Editing a minibinder against a bacterial HicB family antitoxin

The target is the HicB family antitoxin of a bacterial toxin-antitoxin system.

Target sequence: MNAMKYKGYAARVEFDADDRIFVGHLAGIRDIVGFHGASVIELETAFHEAVDDYLAACAKLGQPPHAPASGKVFLRVPPEVHSAVIMAAESEGKSLNQWAAQVLAEAAHLTCQIPTKGRILRSTG

Starting binder sequence: MIIKNENAIIELDDRFLYVRFYANMDEKNLKILWKLWREIRREKDREKQVEIVLKYLDKFSGEITPLFISPKGNLILKDPGYIQ

The predicted pose of the binder on its target:
């Protein structure tokens, strides 16, 4: 995983070419929390401050902050898909949950994107 | 300090420029919010940040959504009435 993390929150970062800065958002929550920085160090500092500001803003409103993603996902799929997933998991010797978690992680590109060139191995899945 | 008008309540303290205004965060209002935030990110002077917020207040429409802006331009929008 390449995301910055702080107090359980993760950051999603992009580059703004027009202003030549990094722009960040807290990931995986419904509230919008944004920050920015012109360097990696500045961006990381801004991320920590943004999380603390978010918690303070929630306290000011008397509303709980949204929790970071729990790791629990509930899905509704067509019955034929459900059957196919059960069969696929069984053919690989995995529980439904194990199979689905692996597939979701791969589809979401959550495996570390570090090359496996013989120095440090961060495997997929 | 508290600034109140027909469309918004603006409260300033050392940490936040807090704005409560009549705006649903539909697609149109989110585009306006992104423009507002881009201008805020370019501005370090707190008084000018307030002027930027005031410039954009009348462009929003709809129900109230709490908005916080820190001196460094961090943006927090609590429970935006999310548009899918």
């Amino acid at each position: 995983m390449n995301a910055m993390k702080y107090k359980g929150y993760a950051a999603r970062v992009e580059f703004d070419a027009d202003d030549r800065i990094f722009v960040g958002h807290l990931a995986g929550i419904r509230d919008i929390v944004g920050f920015h920085g012109a360097s990696v160090i500045e961006l990381e500092t801004a991320f920590h401050e943004a999380v603390d500001d978010y918690l303070a803003a929630c306290a000011k409103l008397g509303q709980p902050p949204h929790a970071p993603a729990s790791g629990k996902v509930f899905l509704r799929v067509p019955p034929e898909v459900h059957s196919a997933v059960i069969m696929a998991a069984e053919s690989e010797g995995k529980s439904l949950n194990q199979w689905a978690a692996q597939v979701l992680a791969e589809a979401a590109h959550l495996t570390c994107q570090i090359p496996t060139k013989g120095r440090i191995l961060r495997s997929t899945g | 300090m508290i600034i109140k008008n027909e469309n918004a309540i603006i409260e300033l303290d050392d940490r936040f420029l807090y704005v409560r205004f009549y705006a649903n965060m539909d697609e149109k209002n989110l585009k306006i919010l992104w423009k507002l935030w881009r201008e805020i990110r370019r501005e370090k002077d707190r008084e000018k940040q307030v002027e930027i917020v005031l410039k954009y207040l009348d462009k929003f429409s709809g129900e109230i959504t709490p908005l916080f802006i820190s001196p460094k331009g961090n943006l927090i929008l609590k429970d935006p009435g999310y548009i899918q």

Every structure and binding outcome here comes from prediction, with nothing measured in the lab.

The first step makes two edits in the binder's fifth strand, G73D and L75V. Gly73 only grazes the target's His36, while Leu75 shares a backbone hydrogen bond with the target's Gly34. In predicted binding, the variant falls far short of the starting design, which remains the current lead. It cannot be placed on the target with confidence, so its contacts are unknown. Either replacing a flexible glycine or shortening the leucine could disturb the strand.

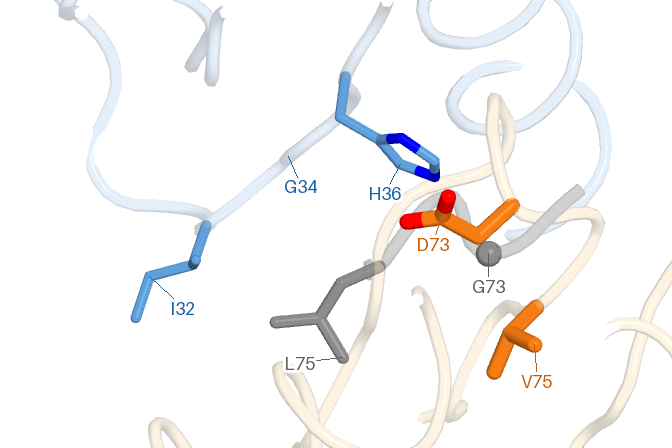
G73D and L75V are laid onto the earlier pose, with old side chains in gray, new ones in orange and the target's Ile32, Gly34 and His36 in blue. Dashes in these pictures mark polar contacts in a single prediction; some don't hold up in repeat predictions, and the text doesn't count them.

The next step, L75A, changes only the leucine that pairs with the target's Gly34. Predicted engagement with the target fades sharply, and the edit is dropped. Ala75 keeps the backbone bond, though elsewhere the binder's Trp37 loses the target's His25. Since both variants with a smaller residue here fare badly, the leucine side chain may help hold the binder's strand in position.

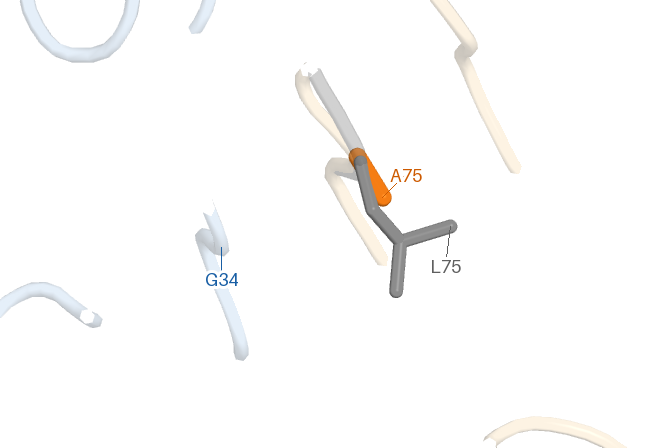
L75A is shown beside the target's Gly34, with the old binder laid onto the new pose.

F68Q and Y82W come together. Phe68, in the binder's fourth strand, rests on the target's Ala57, Lys60 and Leu61, while its loop residue Tyr82 brushes the target's Arg30. For binding, the pair is predicted to be detrimental, and neither is kept. Trp82 lies against the target's Arg30 and Ile32 and hydrogen-bonds to the Arg30 backbone, but Gln68 hardly reaches the target helix. Losing nonpolar cover on that helix plausibly outweighs the tryptophan's new contacts, though the edits are not tested apart.

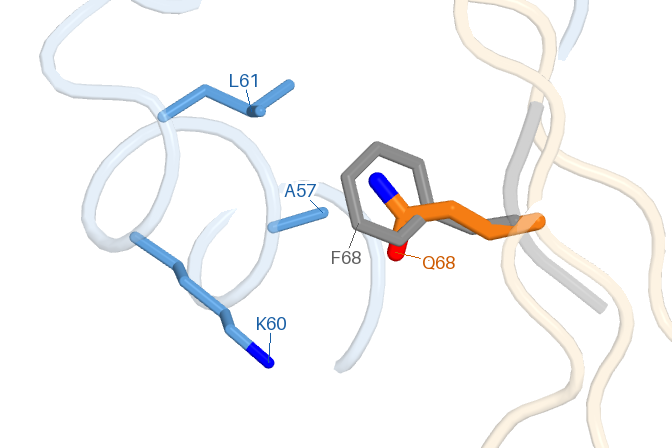
F68Q is shown with the target's Ala57, Lys60 and Leu61.

F68L puts leucine in place of the same ring over the target's Ala57, Lys60 and Leu61. After this edit, the binder is expected to lose affinity relative to the current lead, so Phe68 stays. Leu68 touches the same target residues, so the contacts alone do not explain the loss. A broad aromatic face may cover this patch better than either leucine or glutamine.

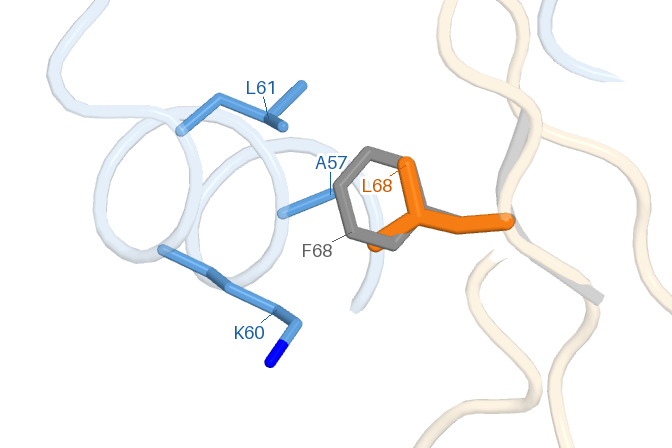
F68L is shown against the target's Ala57, Lys60 and Leu61, with the old binder laid onto the new pose.

I76Y changes a fifth-strand isoleucine that sits among the target's Val33, Asp53, Tyr54 and Ala57. The prediction is that it may render the binder far less potent at binding, and it is set aside. Tyr76 trades the target's Asp53 for Asp31, and the binder's Asn74 loses its hydrogen bond to Asp53. The site probably suits a compact hydrophobic side chain better than a long ring with a polar tip.

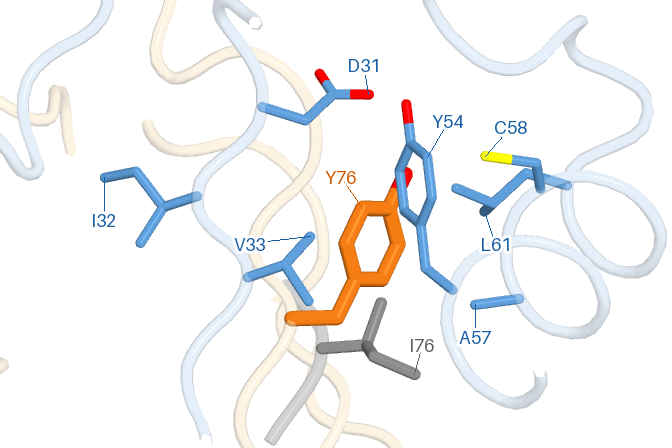
I76Y is shown among target residues including Asp31, Val33, Tyr54 and Ala57.

The next step combines R42N and S70K. Arg42, on the binder's first helix, forms a salt bridge with the target's Asp19, and Ser70, on its fourth strand, lightly touches the target's Asp53. Following these edits, the binder is predicted to bind far less tightly, and both are discarded. No reliable pose emerges. Removing a positive charge near Asp19 could be responsible, as could fitting a long lysine into a serine's space.

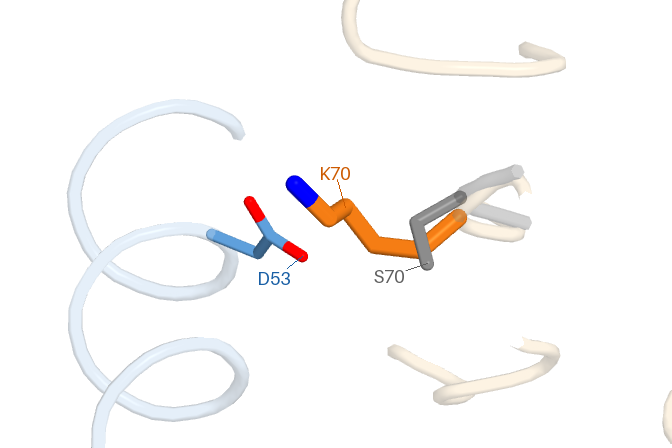
S70K is shown near the target's Asp53, with the variant laid onto the earlier pose.

N74Y arrives with I83N. The binder's Asn74, in the fifth strand, touches the target's Ala50 and hydrogen-bonds to Asp53, while its loop residue Ile83 has no lasting target contact. The variant outperforms the current lead in predicted binding, and both edits are carried forward. Tyr74 spreads across the target's Phe35, His36, Ala46, Glu49 and Ala50 and hydrogen-bonds to Glu49, whereas Asn83 stays off the interface. A ring filling the space between the target's strand and helix is a likely explanation, although this step does not isolate it.

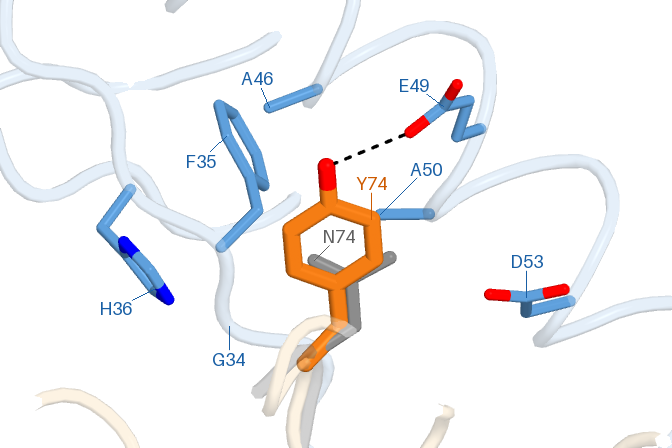
N74Y is shown with target residues including Phe35, His36, Ala46, Glu49 and Ala50.

R41H and K78A each replace a positive residue. The binder's helical Arg41 pairs with the target's Asp16 and leans on His36. Its fifth-strand Lys78 forms a salt bridge with the target's Asp31, lies along Cys58, Leu61 and Gln63, and hydrogen-bonds to the Pro64 backbone. Modelled engagement weakens greatly, so the current lead stands. His41 still touches the target's His36 and hydrogen-bonds to Asp19, but Ala78 scarcely reaches anything. The lost salt bridges and the vacated space may both contribute.

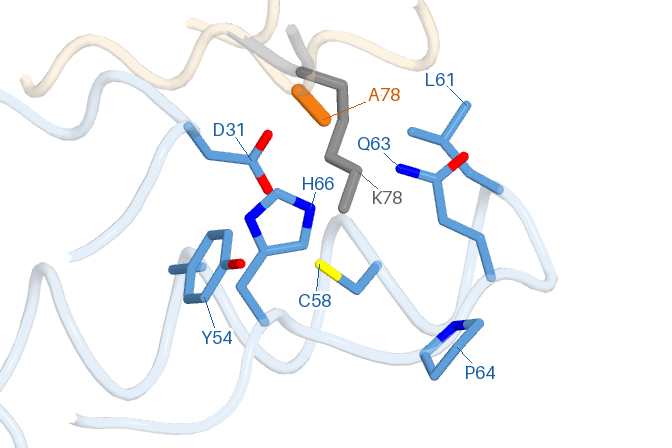
K78A is shown with target residues including Asp31, Cys58, Leu61, Gln63 and Pro64.

K78L changes that lysine alone, again replacing the partner of the target's Asp31. For predicted binding the edit is beneficial, and it joins the current lead. Leu78 nestles against the target's Asp31, Tyr54 and Cys58, and the binder's Met25 now meets the target's Ile32. The salt bridge appears dispensable: leucine offers nonpolar bulk that alanine lacks, without the cost of stripping water from a charge.

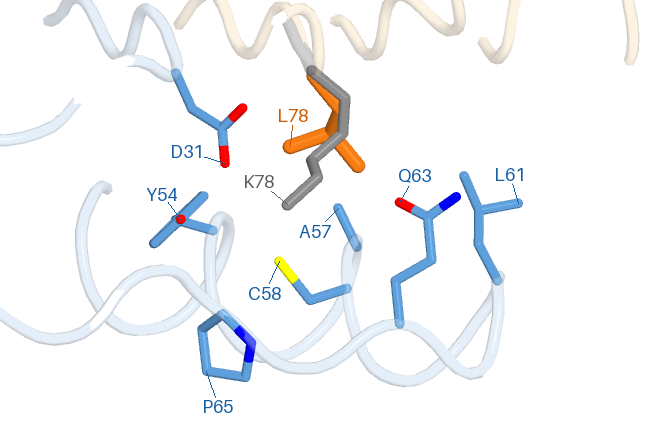
K78L is shown with target residues including Asp31, Tyr54, Cys58 and Leu61.

W34L is then paired with Y74N. Trp34, on the binder's first helix, touches the target's Ile32, and the binder's Tyr74 lies between the target's Phe35 and Glu49. After these edits, computed affinity drops below that of the current lead, and neither is retained. Leu34 makes no steady contact, and Asn74 returns to the target's Ala50 and Asp53. This fits the idea that the tyrosine matters, but the lost contact with Ile32 may share the blame.

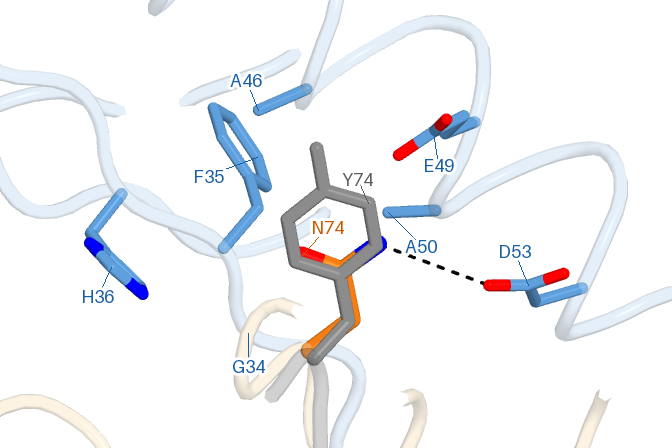
Y74N is shown with target residues including Phe35, Glu49, Ala50 and Asp53.

Next come W37I and Q84Y. Trp37 reaches from the binder's helix across the target's Val23, His25, Gly34 and Phe35, while the binder's terminal Gln84 skims the target's Arg30. The pair is predicted to leave the binder much less potent at binding and is not adopted. Tyr84 still only skims Arg30, Ile37 has no stable hold on the target, and the pose shifts. The broad tryptophan ring probably anchors the helix on the target's sheet, across a gap that isoleucine cannot span.

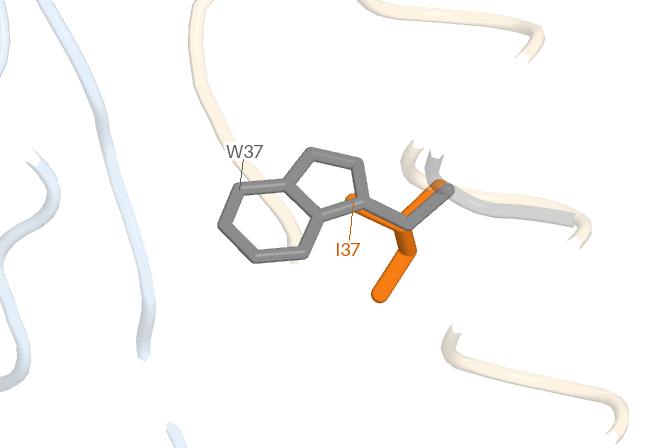
W37I is shown with the old binder laid onto the new pose and no target residue close enough to draw.

W34F and P66N follow. The binder's Trp34 rests on the target's Ile32, and its fourth-strand Pro66 on the target's Leu61. With these edits, the binder is expected to bind more tightly, and the variant becomes the current lead. Both new residues keep their predecessors' partners, while the binder's Ser70 gains a hydrogen bond to the target's Asp53. Phenylalanine preserves a contact that leucine lost, and removing proline may let the strand settle, but neither edit can be credited alone.

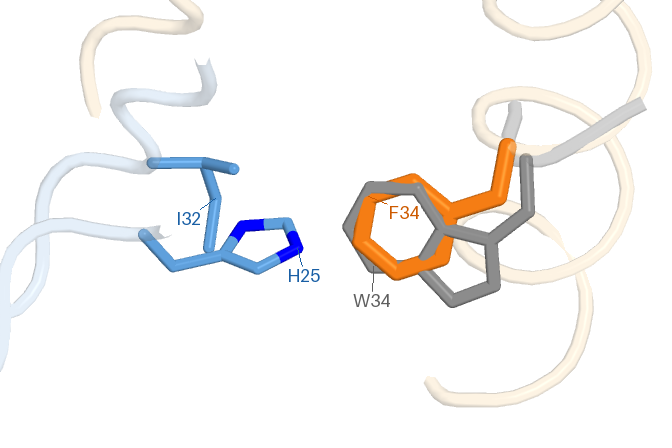
W34F is shown beside the target's His25 and Ile32.

The next step makes F16M and L78E. The binder's loop residue Phe16 covers the target's Asp53, Ala56 and Ala57, and its Leu78 sits against the target's Asp31, Tyr54 and Cys58. In modelled binding, the variant underperforms the current lead by a wide margin and is dropped. Met16 retains only the target's Asp53, while Glu78 touches the target's Leu61 and brings a negative charge close to Asp31. Repulsion and reduced hydrophobic packing are both plausible causes.

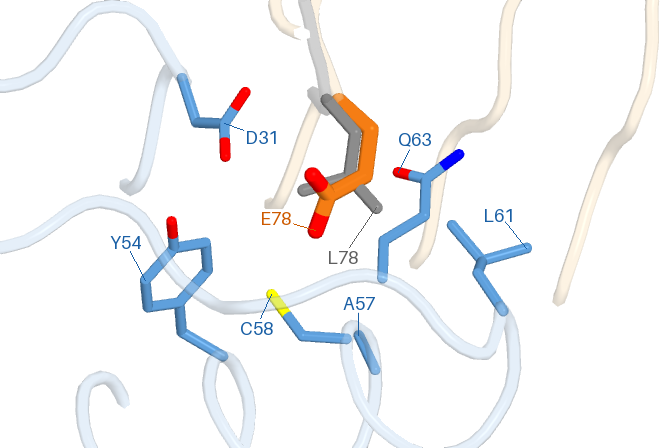
L78E is shown with target residues including Asp31, Tyr54, Cys58 and Leu61.

I2K replaces an isoleucine in the binder's first strand that has no regular contact with the target. Predicted engagement remains about steady, and the current lead is unchanged. Lys2 also stays clear of the target, which probably explains why the added charge matters so little.

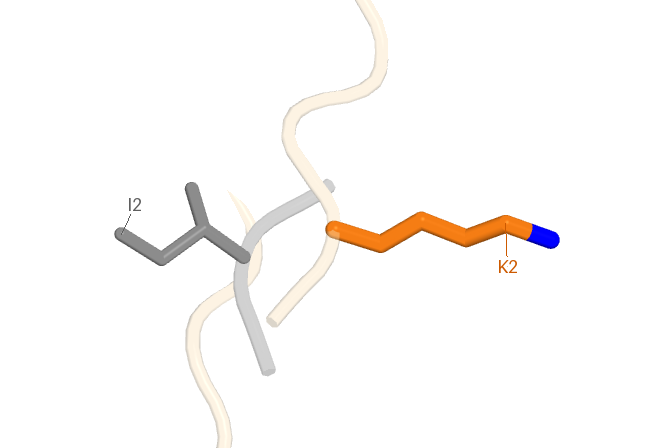
I2K is shown with no target residue near enough to draw.

G81S alters a binder loop glycine that likewise has no steady target contact. For binding, the edit is computed to be roughly neutral, and it is not taken up. Ser81 just reaches the target's Arg30, while the binder's Leu78 loses touch with the target's Cys58. Such a glancing new contact seems to add little.

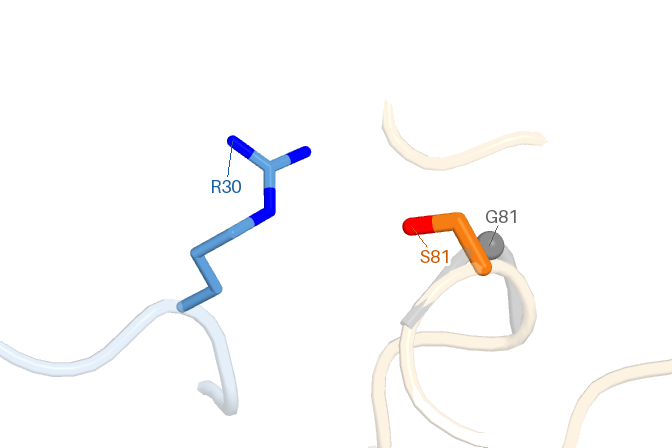
G81S is shown near the target's Arg30.

R15E and M25K both lie in binder loops, where Arg15 forms a salt bridge with the target's Asp53 and Met25 touches the target's Ile32. After these edits, predicted affinity is about level with the current lead, which stays in place. Glu15 finds a new partner in the target's Lys60. Lys25 keeps the Ile32 contact and hydrogen-bonds to the backbone of the target's Arg30. With both charges on offer along the target helix, one salt bridge may simply replace another, though the edits could also offset each other.

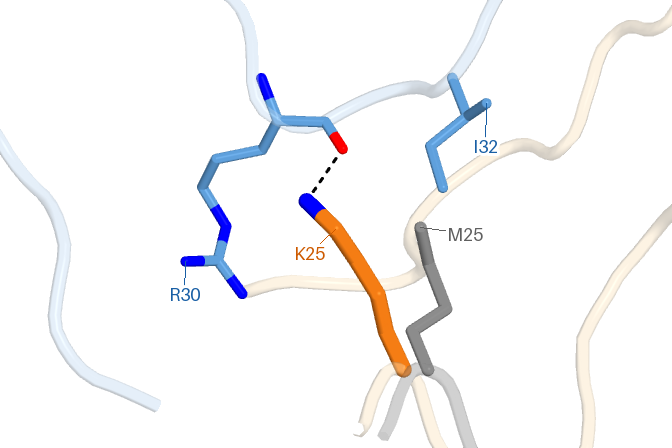
M25K is shown with the target's Arg30 and Ile32.

The best design overall carries W34F, P66N, N74Y, K78L and I83N. It is predicted to bind far better than the starting design, with a confidently modelled interface.

Final binder sequence: MIIKNENAIIELDDRFLYVRFYANMDEKNLKILFKLWREIRREKDREKQVEIVLKYLDKFSGEITNLFISPKGYLILLDPGYNQ

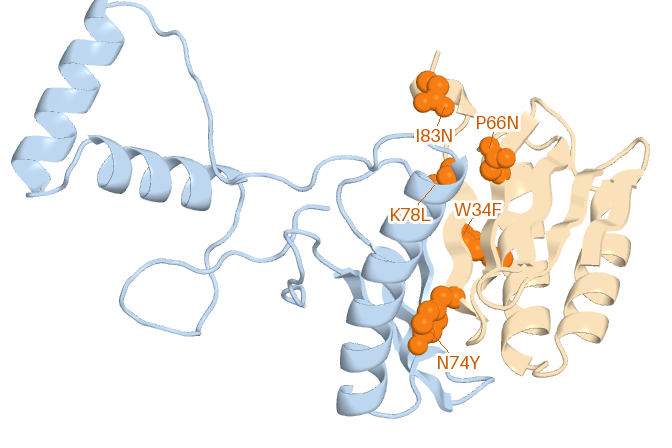
The whole final complex is shown with the target in pale blue, the binder in pale orange and the side chains that differ from the start as orange spheres.

Against this target, the predictions favor a binder strand that pairs its backbone with the target's Ile32 and Gly34, here through Leu77 and Leu75. Along that strand they prefer tyrosine at 74 to span the target's strand and helix, leucine at 75, a compact isoleucine at 76, and a nonpolar leucine at 78 against the target's Tyr54 and Cys58.

Around the strand, they favor aromatic binder residues: Trp37 on the target's sheet, Phe34 on its Ile32, and Phe16 and Phe68 on its helix. The binder's Arg38, Arg41 and Arg42 supply positive charge to the target's Asp16 and Asp19, although none is tested alone. Binder positions 2, 15, 25 and 81 tolerate the edits tried.

The predictions argue against shrinking the binder's Leu75, enlarging Ile76 to tyrosine or removing the ring at 68. With less certainty, because the edits come in pairs, they also argue against giving up Trp37 or putting a tiny or acidic side chain at 78.